User: The target is the tRNA threonylcarbamoyladenosine biosynthesis protein TsaE from a Deltaproteobacteria bacterium.

Target sequence: MTLRHGVHTTEGPEQTERLGAGLAGELGPGDVVALCGELGSGKTCFVRGVARGLGFDGYVKSPSFTIVNIYEGGRVPIYHVDLYRVADAGELPDLGLDDCLYGEGVTLVEWADRFPEIVPDEALVVKISRIGTGRRRIEIARRGPGTGTGADRLENTEGR

Starting minibinder: RPLFERLVRRMAKTKERPRLRDTGETAELDGERFRVYALEVGDRRFRLYAKADDDKVDVKLDNGKGRAIFNVRIPREEFEELFR

Reply: All structures and binding outcomes here are in silico predictions, based on how a model scores the interface.

User: What does Arg6Gln/Asn63Ser/Ile69Leu do to the binder?

Reply: Predicted affinity is lower, so the start remains the working design. Binder Ile69, on a strand that pairs with a target strand, lies against target Leu95 and makes backbone hydrogen bonds to Ile67 and Val68. Leucine keeps only the bond to Ile67. In the binder's first helix, Gln6 gives up a salt bridge to target Glu104, while Ser63, in a loop, just grazes target Asp94. Either loss could matter.

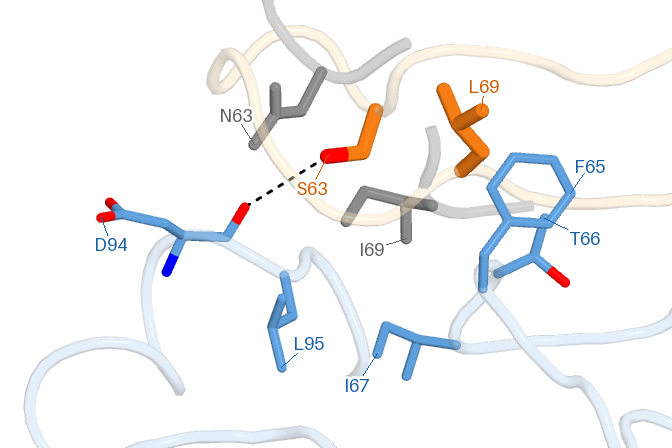
Ile69Leu and Asn63Ser near target Ile67, Asp94 and Leu95, with old side chains gray, new ones orange and target residues blue. Here and below, any dashes link polar atoms that lie close in one sampled model; a bond that most other predictions lack is treated as absent in the text.

User: How about Arg10Ile/Leu29Phe?

Reply: It scores below the start. Binder Arg10, in the first helix, forms a salt bridge with target Asp99; isoleucine still touches that residue but cannot pair with its charge. On the binder's second strand, Phe29 loses the contact leucine had with target Phe65. The backbone bond from binder Ile69 to target Ile67 also disappears.

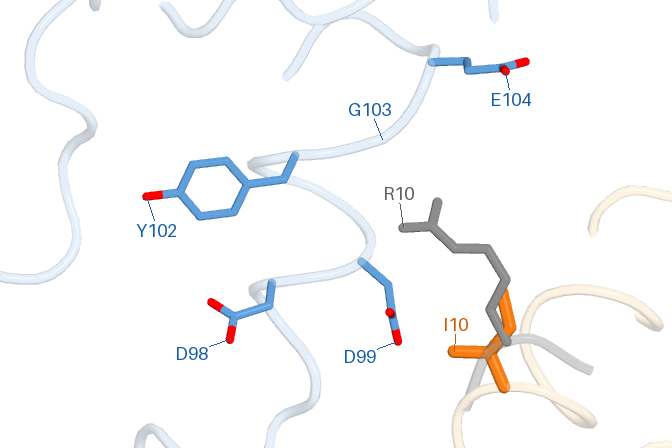
Arg10Ile near target Asp98, Asp99 and Glu104.

User: And Leu3Phe/Asn71Ala/Val72Ile?

Reply: This is predicted to improve binding and becomes the working design. Binder Leu3 touches target Glu72 and Pro77, and the broader phenylalanine ring adds Ile70 and Tyr79, plausibly covering more nonpolar surface. On the pairing strand, Ala71 gives up contact with target Asn69 but keeps its backbone bonds to Val68 and Ile70. Binder Ile72 meets target Ile70 as valine did. The three mutations share the credit.

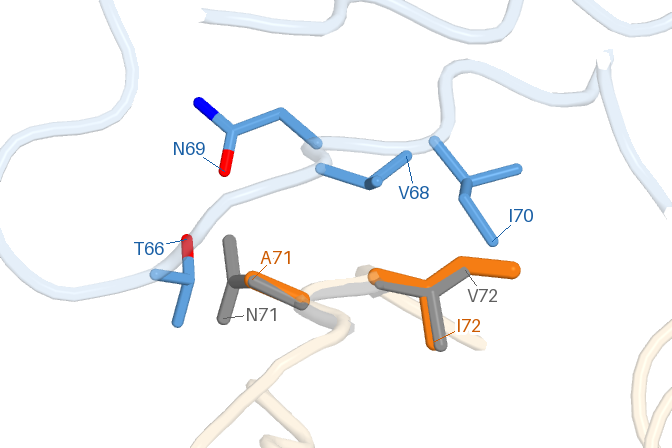
Asn71Ala and Val72Ile beside target Thr66, Val68, Asn69 and Ile70.

User: What happens with Phe3Lys/Arg10His/Arg73Tyr?

Reply: Predicted affinity is far lower. Of the ring's four target partners, Lys3 retains only Glu72, so a charged chain seems a poor substitute on this largely nonpolar patch. Binder His10 hydrogen-bonds to target Asp99, but the salt bridge is gone. Binder position 73 only skims target Ile70 with either residue.

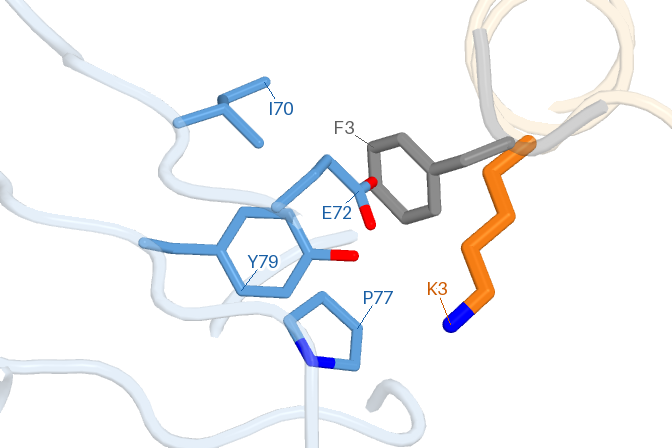
Phe3Lys with target Ile70, Glu72, Pro77 and Tyr79.

User: What about Arg10Thr/Met11Lys/Ala68Lys?

Reply: It is inferior by the score, despite new contacts. Binder Thr10 hardly reaches target Asp99, though neighbouring Lys11 takes over the salt bridge and bonds to the backbone of target Gly96. Lys68, in the loop before the pairing strand, engages target Thr66 and the Ile67 backbone. However, binder Leu29 and Asp30 both leave target Phe65, and binder Arg67 loses a hydrogen bond to target Arg85, which may outweigh those gains.

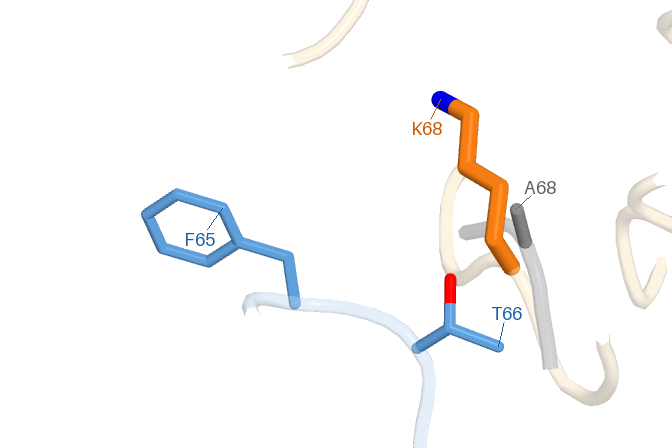
Ala68Lys next to target Phe65 and Thr66.

User: How does Phe3Val/Leu29Ala/Arg67Val fare?

Reply: It is expected to reduce affinity sharply. Binder Val3 keeps three of the ring's partners but misses target Ile70. In its loop, binder Val67 can replace neither arginine's salt bridge to target Glu91 nor its bond to the Arg85 backbone. Binder Ala29 still touches target Phe65, so the other two mutations are the likelier causes.

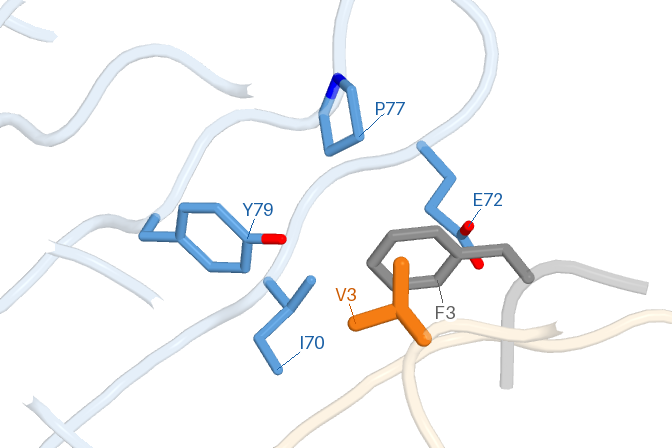
Phe3Val among target Ile70, Glu72, Pro77 and Tyr79.

User: And Leu7Gln/Ile69Val?

Reply: Predicted affinity is about the same, and the working design stands. Binder Leu7 only brushes target Ile70, whereas glutamine hydrogen-bonds to Tyr79. Binder Val69 keeps both backbone bonds and target Leu95, but loses its packing against Ile67. Binder Arg10 also drops its bond to the target Asp99 backbone, so small gains and losses may cancel.

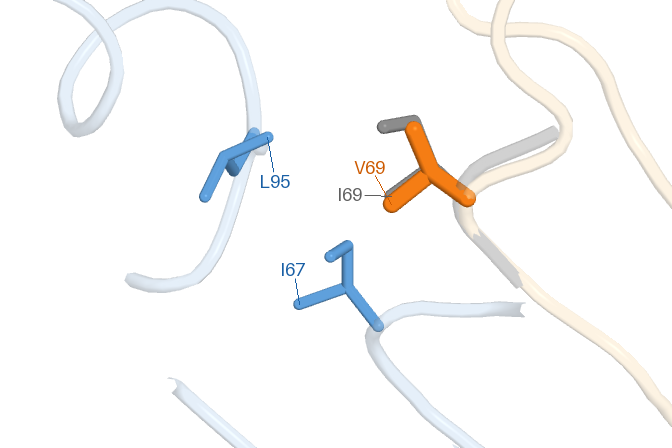
Ile69Val between target Ile67 and Leu95.

User: What does Arg6Lys/Ala68Ile/Ile69Val give?

Reply: This variant scores above the working design and replaces it. Binder Ala68 makes only glancing contacts, while isoleucine settles against target Phe65, a suitable partner for a nonpolar side chain. Binder Val69 here preserves both backbone bonds and the packing with target Ile67 and Leu95. Neither residue at binder position 6 holds a lasting contact. Ile68 is a plausible source of the gain, though no variant tests it alone.

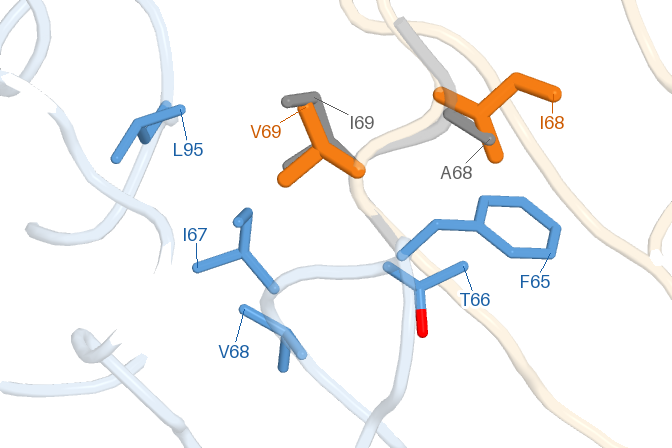
Ala68Ile and Ile69Val with target Phe65, Ile67, Val68 and Leu95.

User: How about Asp53Glu/Asn63Ile?

Reply: It is expected to enhance affinity, and both mutations join the working design. The contacts don't explain why. Binder position 53 has no consistent target partner before or after. Binder Ile63 trades asparagine's hydrogen bond to the target Asp94 backbone for faint contact with Asp94, Leu95 and Gly96, and binder Asp30 loses a bond to target Ser64.

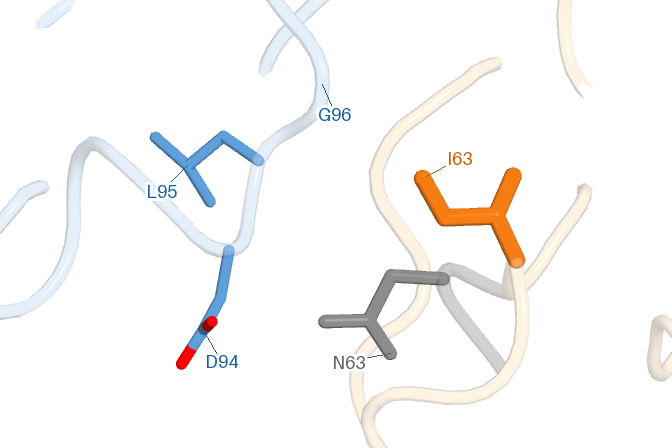
Asn63Ile near target Asp94, Leu95 and Gly96.

User: What is the result of Leu7Met/Asp30Asn/Val69Asp?

Reply: It scores far below the working design. Binder Asp69 keeps the backbone bonds but stops packing against target Ile67 and puts a charge beside Leu95, which is probably costly. Binder Asn30 loses aspartate's contact with target Phe65, and binder Leu29 and Lys60 leave that ring too. Binder Met7 gains firmer contact with target Ile70, apparently too little to compensate.

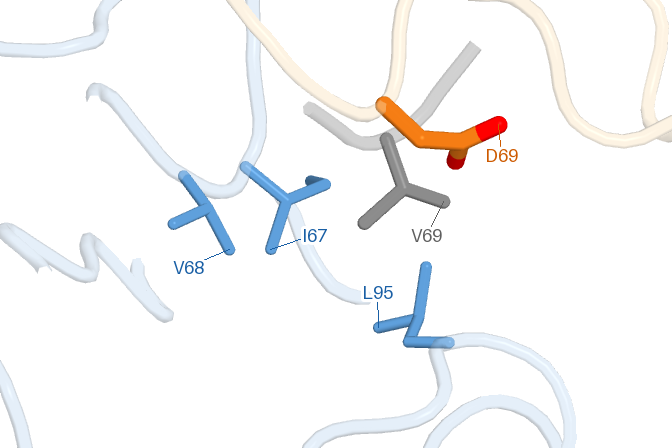
Val69Asp beside target Ile67, Val68 and Leu95.

User: And Asp30Glu/Val69Leu?

Reply: The pair is predicted to impair binding severely. Binder Leu69 holds the backbone bonds but loses packing with target Ile67 and Leu95. Both variants carrying this leucine lose Leu95, suggesting that the site prefers a side chain branched close to the backbone. Binder Glu30 stays on target Phe65 and adds a bond to Ser64, but binder Leu29 and Lys60 slip off Phe65.

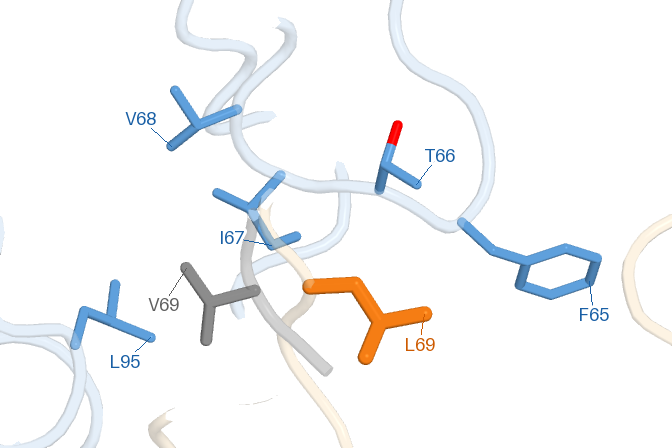
Val69Leu with target Phe65, Ile67, Val68 and Leu95.

User: What about Leu7Pro/Ile68Phe/Phe70Met?

Reply: Predicted affinity is much lower, and the binder shifts on the target. Binder Phe70 rests on target Val68 and Ile70, whereas methionine makes only fleeting contacts. Binder Phe68 loosens the hold isoleucine had on target Phe65. Pro7 may distort the first helix, since proline lacks a backbone hydrogen to donate; binder Phe3 moves from target Glu72 and Pro77 toward Asp99 and Cys100.

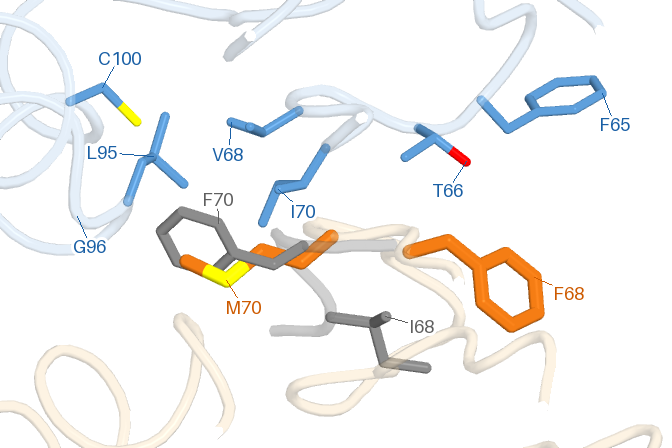
Ile68Phe and Phe70Met near target Phe65, Val68, Ile70 and Leu95.

User: How does Phe3Ala/Val69Ile/Phe70Ile compare?

Reply: It is far inferior by the score. Binder Ala3 keeps nearby contacts and gains a backbone bond to target Glu72, but no longer reaches target Ile70. Isoleucine at binder position 70 loses target Val68, and binder Ile69 lacks the backbone bond to target Ile67. Since Ile69 and Val69 score alike in an earlier variant, removing the two rings is the likelier problem.

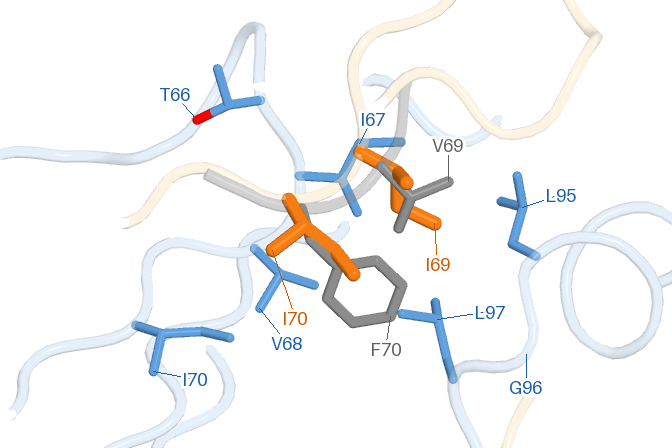
Val69Ile and Phe70Ile facing target Ile67, Val68, Ile70 and Leu95.

User: What does Arg10His/Met11Arg/Ile72Val do?

Reply: This is expected to reduce affinity greatly. In the working design, binder Arg10 hydrogen-bonds to target Tyr79 and the Asp99 backbone; the shorter histidine engages only Asp99. Binder Arg11 swaps methionine's packing against Asp99 for a salt bridge, and binder Val72 still meets target Ile70. As with Lys11, a positive charge one position along does not appear to replace Arg10.

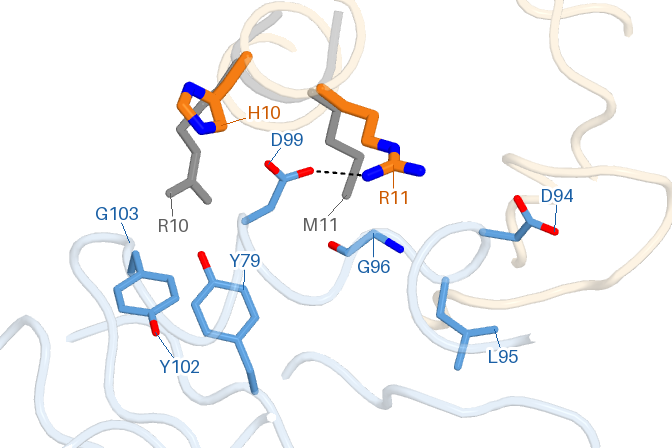
Arg10His and Met11Arg near target Tyr79, Gly96 and Asp99.

User: And Phe3Leu/Ala71Leu?

Reply: It scores far below the working design. Binder Leu3 keeps target Glu72 and Pro77 but loses Ile70. Binder Leu71 retains its backbone bonds while exchanging target Thr66 for Asn69. Binder Leu29 and Asp30 also leave target Phe65, and binder Arg10 loses target Tyr79, perhaps because the bulkier residue at 71 changes how the binder sits.

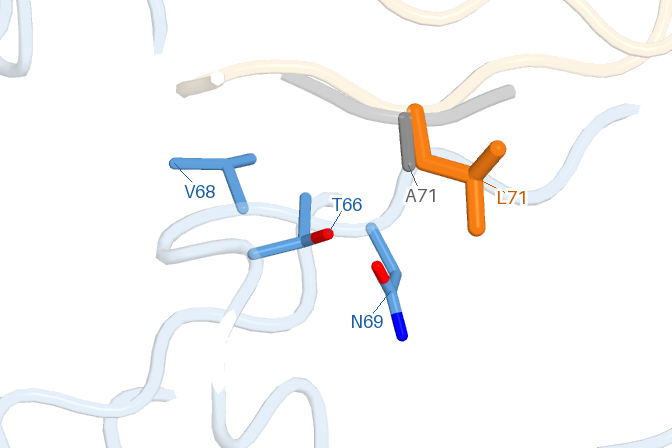
Ala71Leu beside target Thr66, Val68 and Asn69.

User: Which design is best overall, and what does this target want?

Reply: The best combines Leu3Phe, Arg6Lys, Asp53Glu, Asn63Ile, Ala68Ile, Ile69Val, Asn71Ala and Val72Ile. Its predicted affinity is far higher than the start's, and its interface is modelled with confidence.

Final sequence: RPFFEKLVRRMAKTKERPRLRDTGETAELDGERFRVYALEVGDRRFRLYAKAEDDKVDVKLDIGKGRIVFAIRIPREEFEELFR

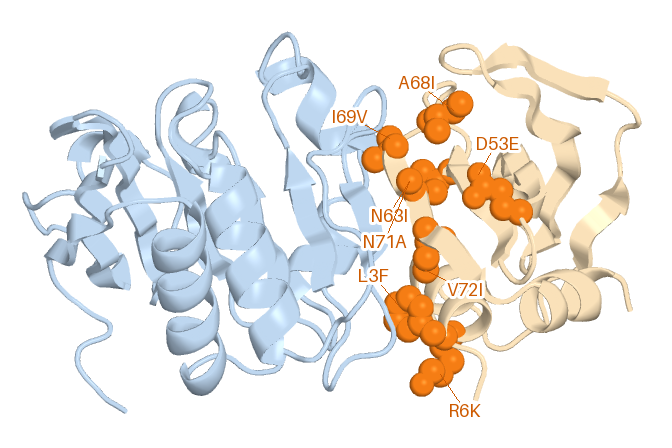
The final complex, with the target pale blue, the binder pale orange and side chains that differ from the start as orange spheres.

Because mutations come in groups, individual preferences are inferences. The predictions favor a binder strand whose positions 69 and 71 make backbone bonds to target Ile67, Val68 and Ile70. Along it, they favor valine or isoleucine at 69 against target Leu95, phenylalanine at 70 over target Val68 and Ile70, a small alanine at 71, and isoleucine at 72 against target Ile70.

In the binder's first helix, they favor Phe3, reaching target Ile70 as well as Glu72 and Pro77, and the long, charged Arg10 by target Asp99 and Tyr79. Elsewhere, they favor binder Arg67 paired with target Glu91, and binder Leu29, Asp30, Lys60 and Ile68 gathered around target Phe65.

The changes to avoid, by these predictions, are leucine or aspartate at binder position 69, proline in the first helix, replacing Phe3, Arg10 or Phe70, and pulling away from target Phe65. An added salt bridge or hydrogen bond is not expected to make up for those losses.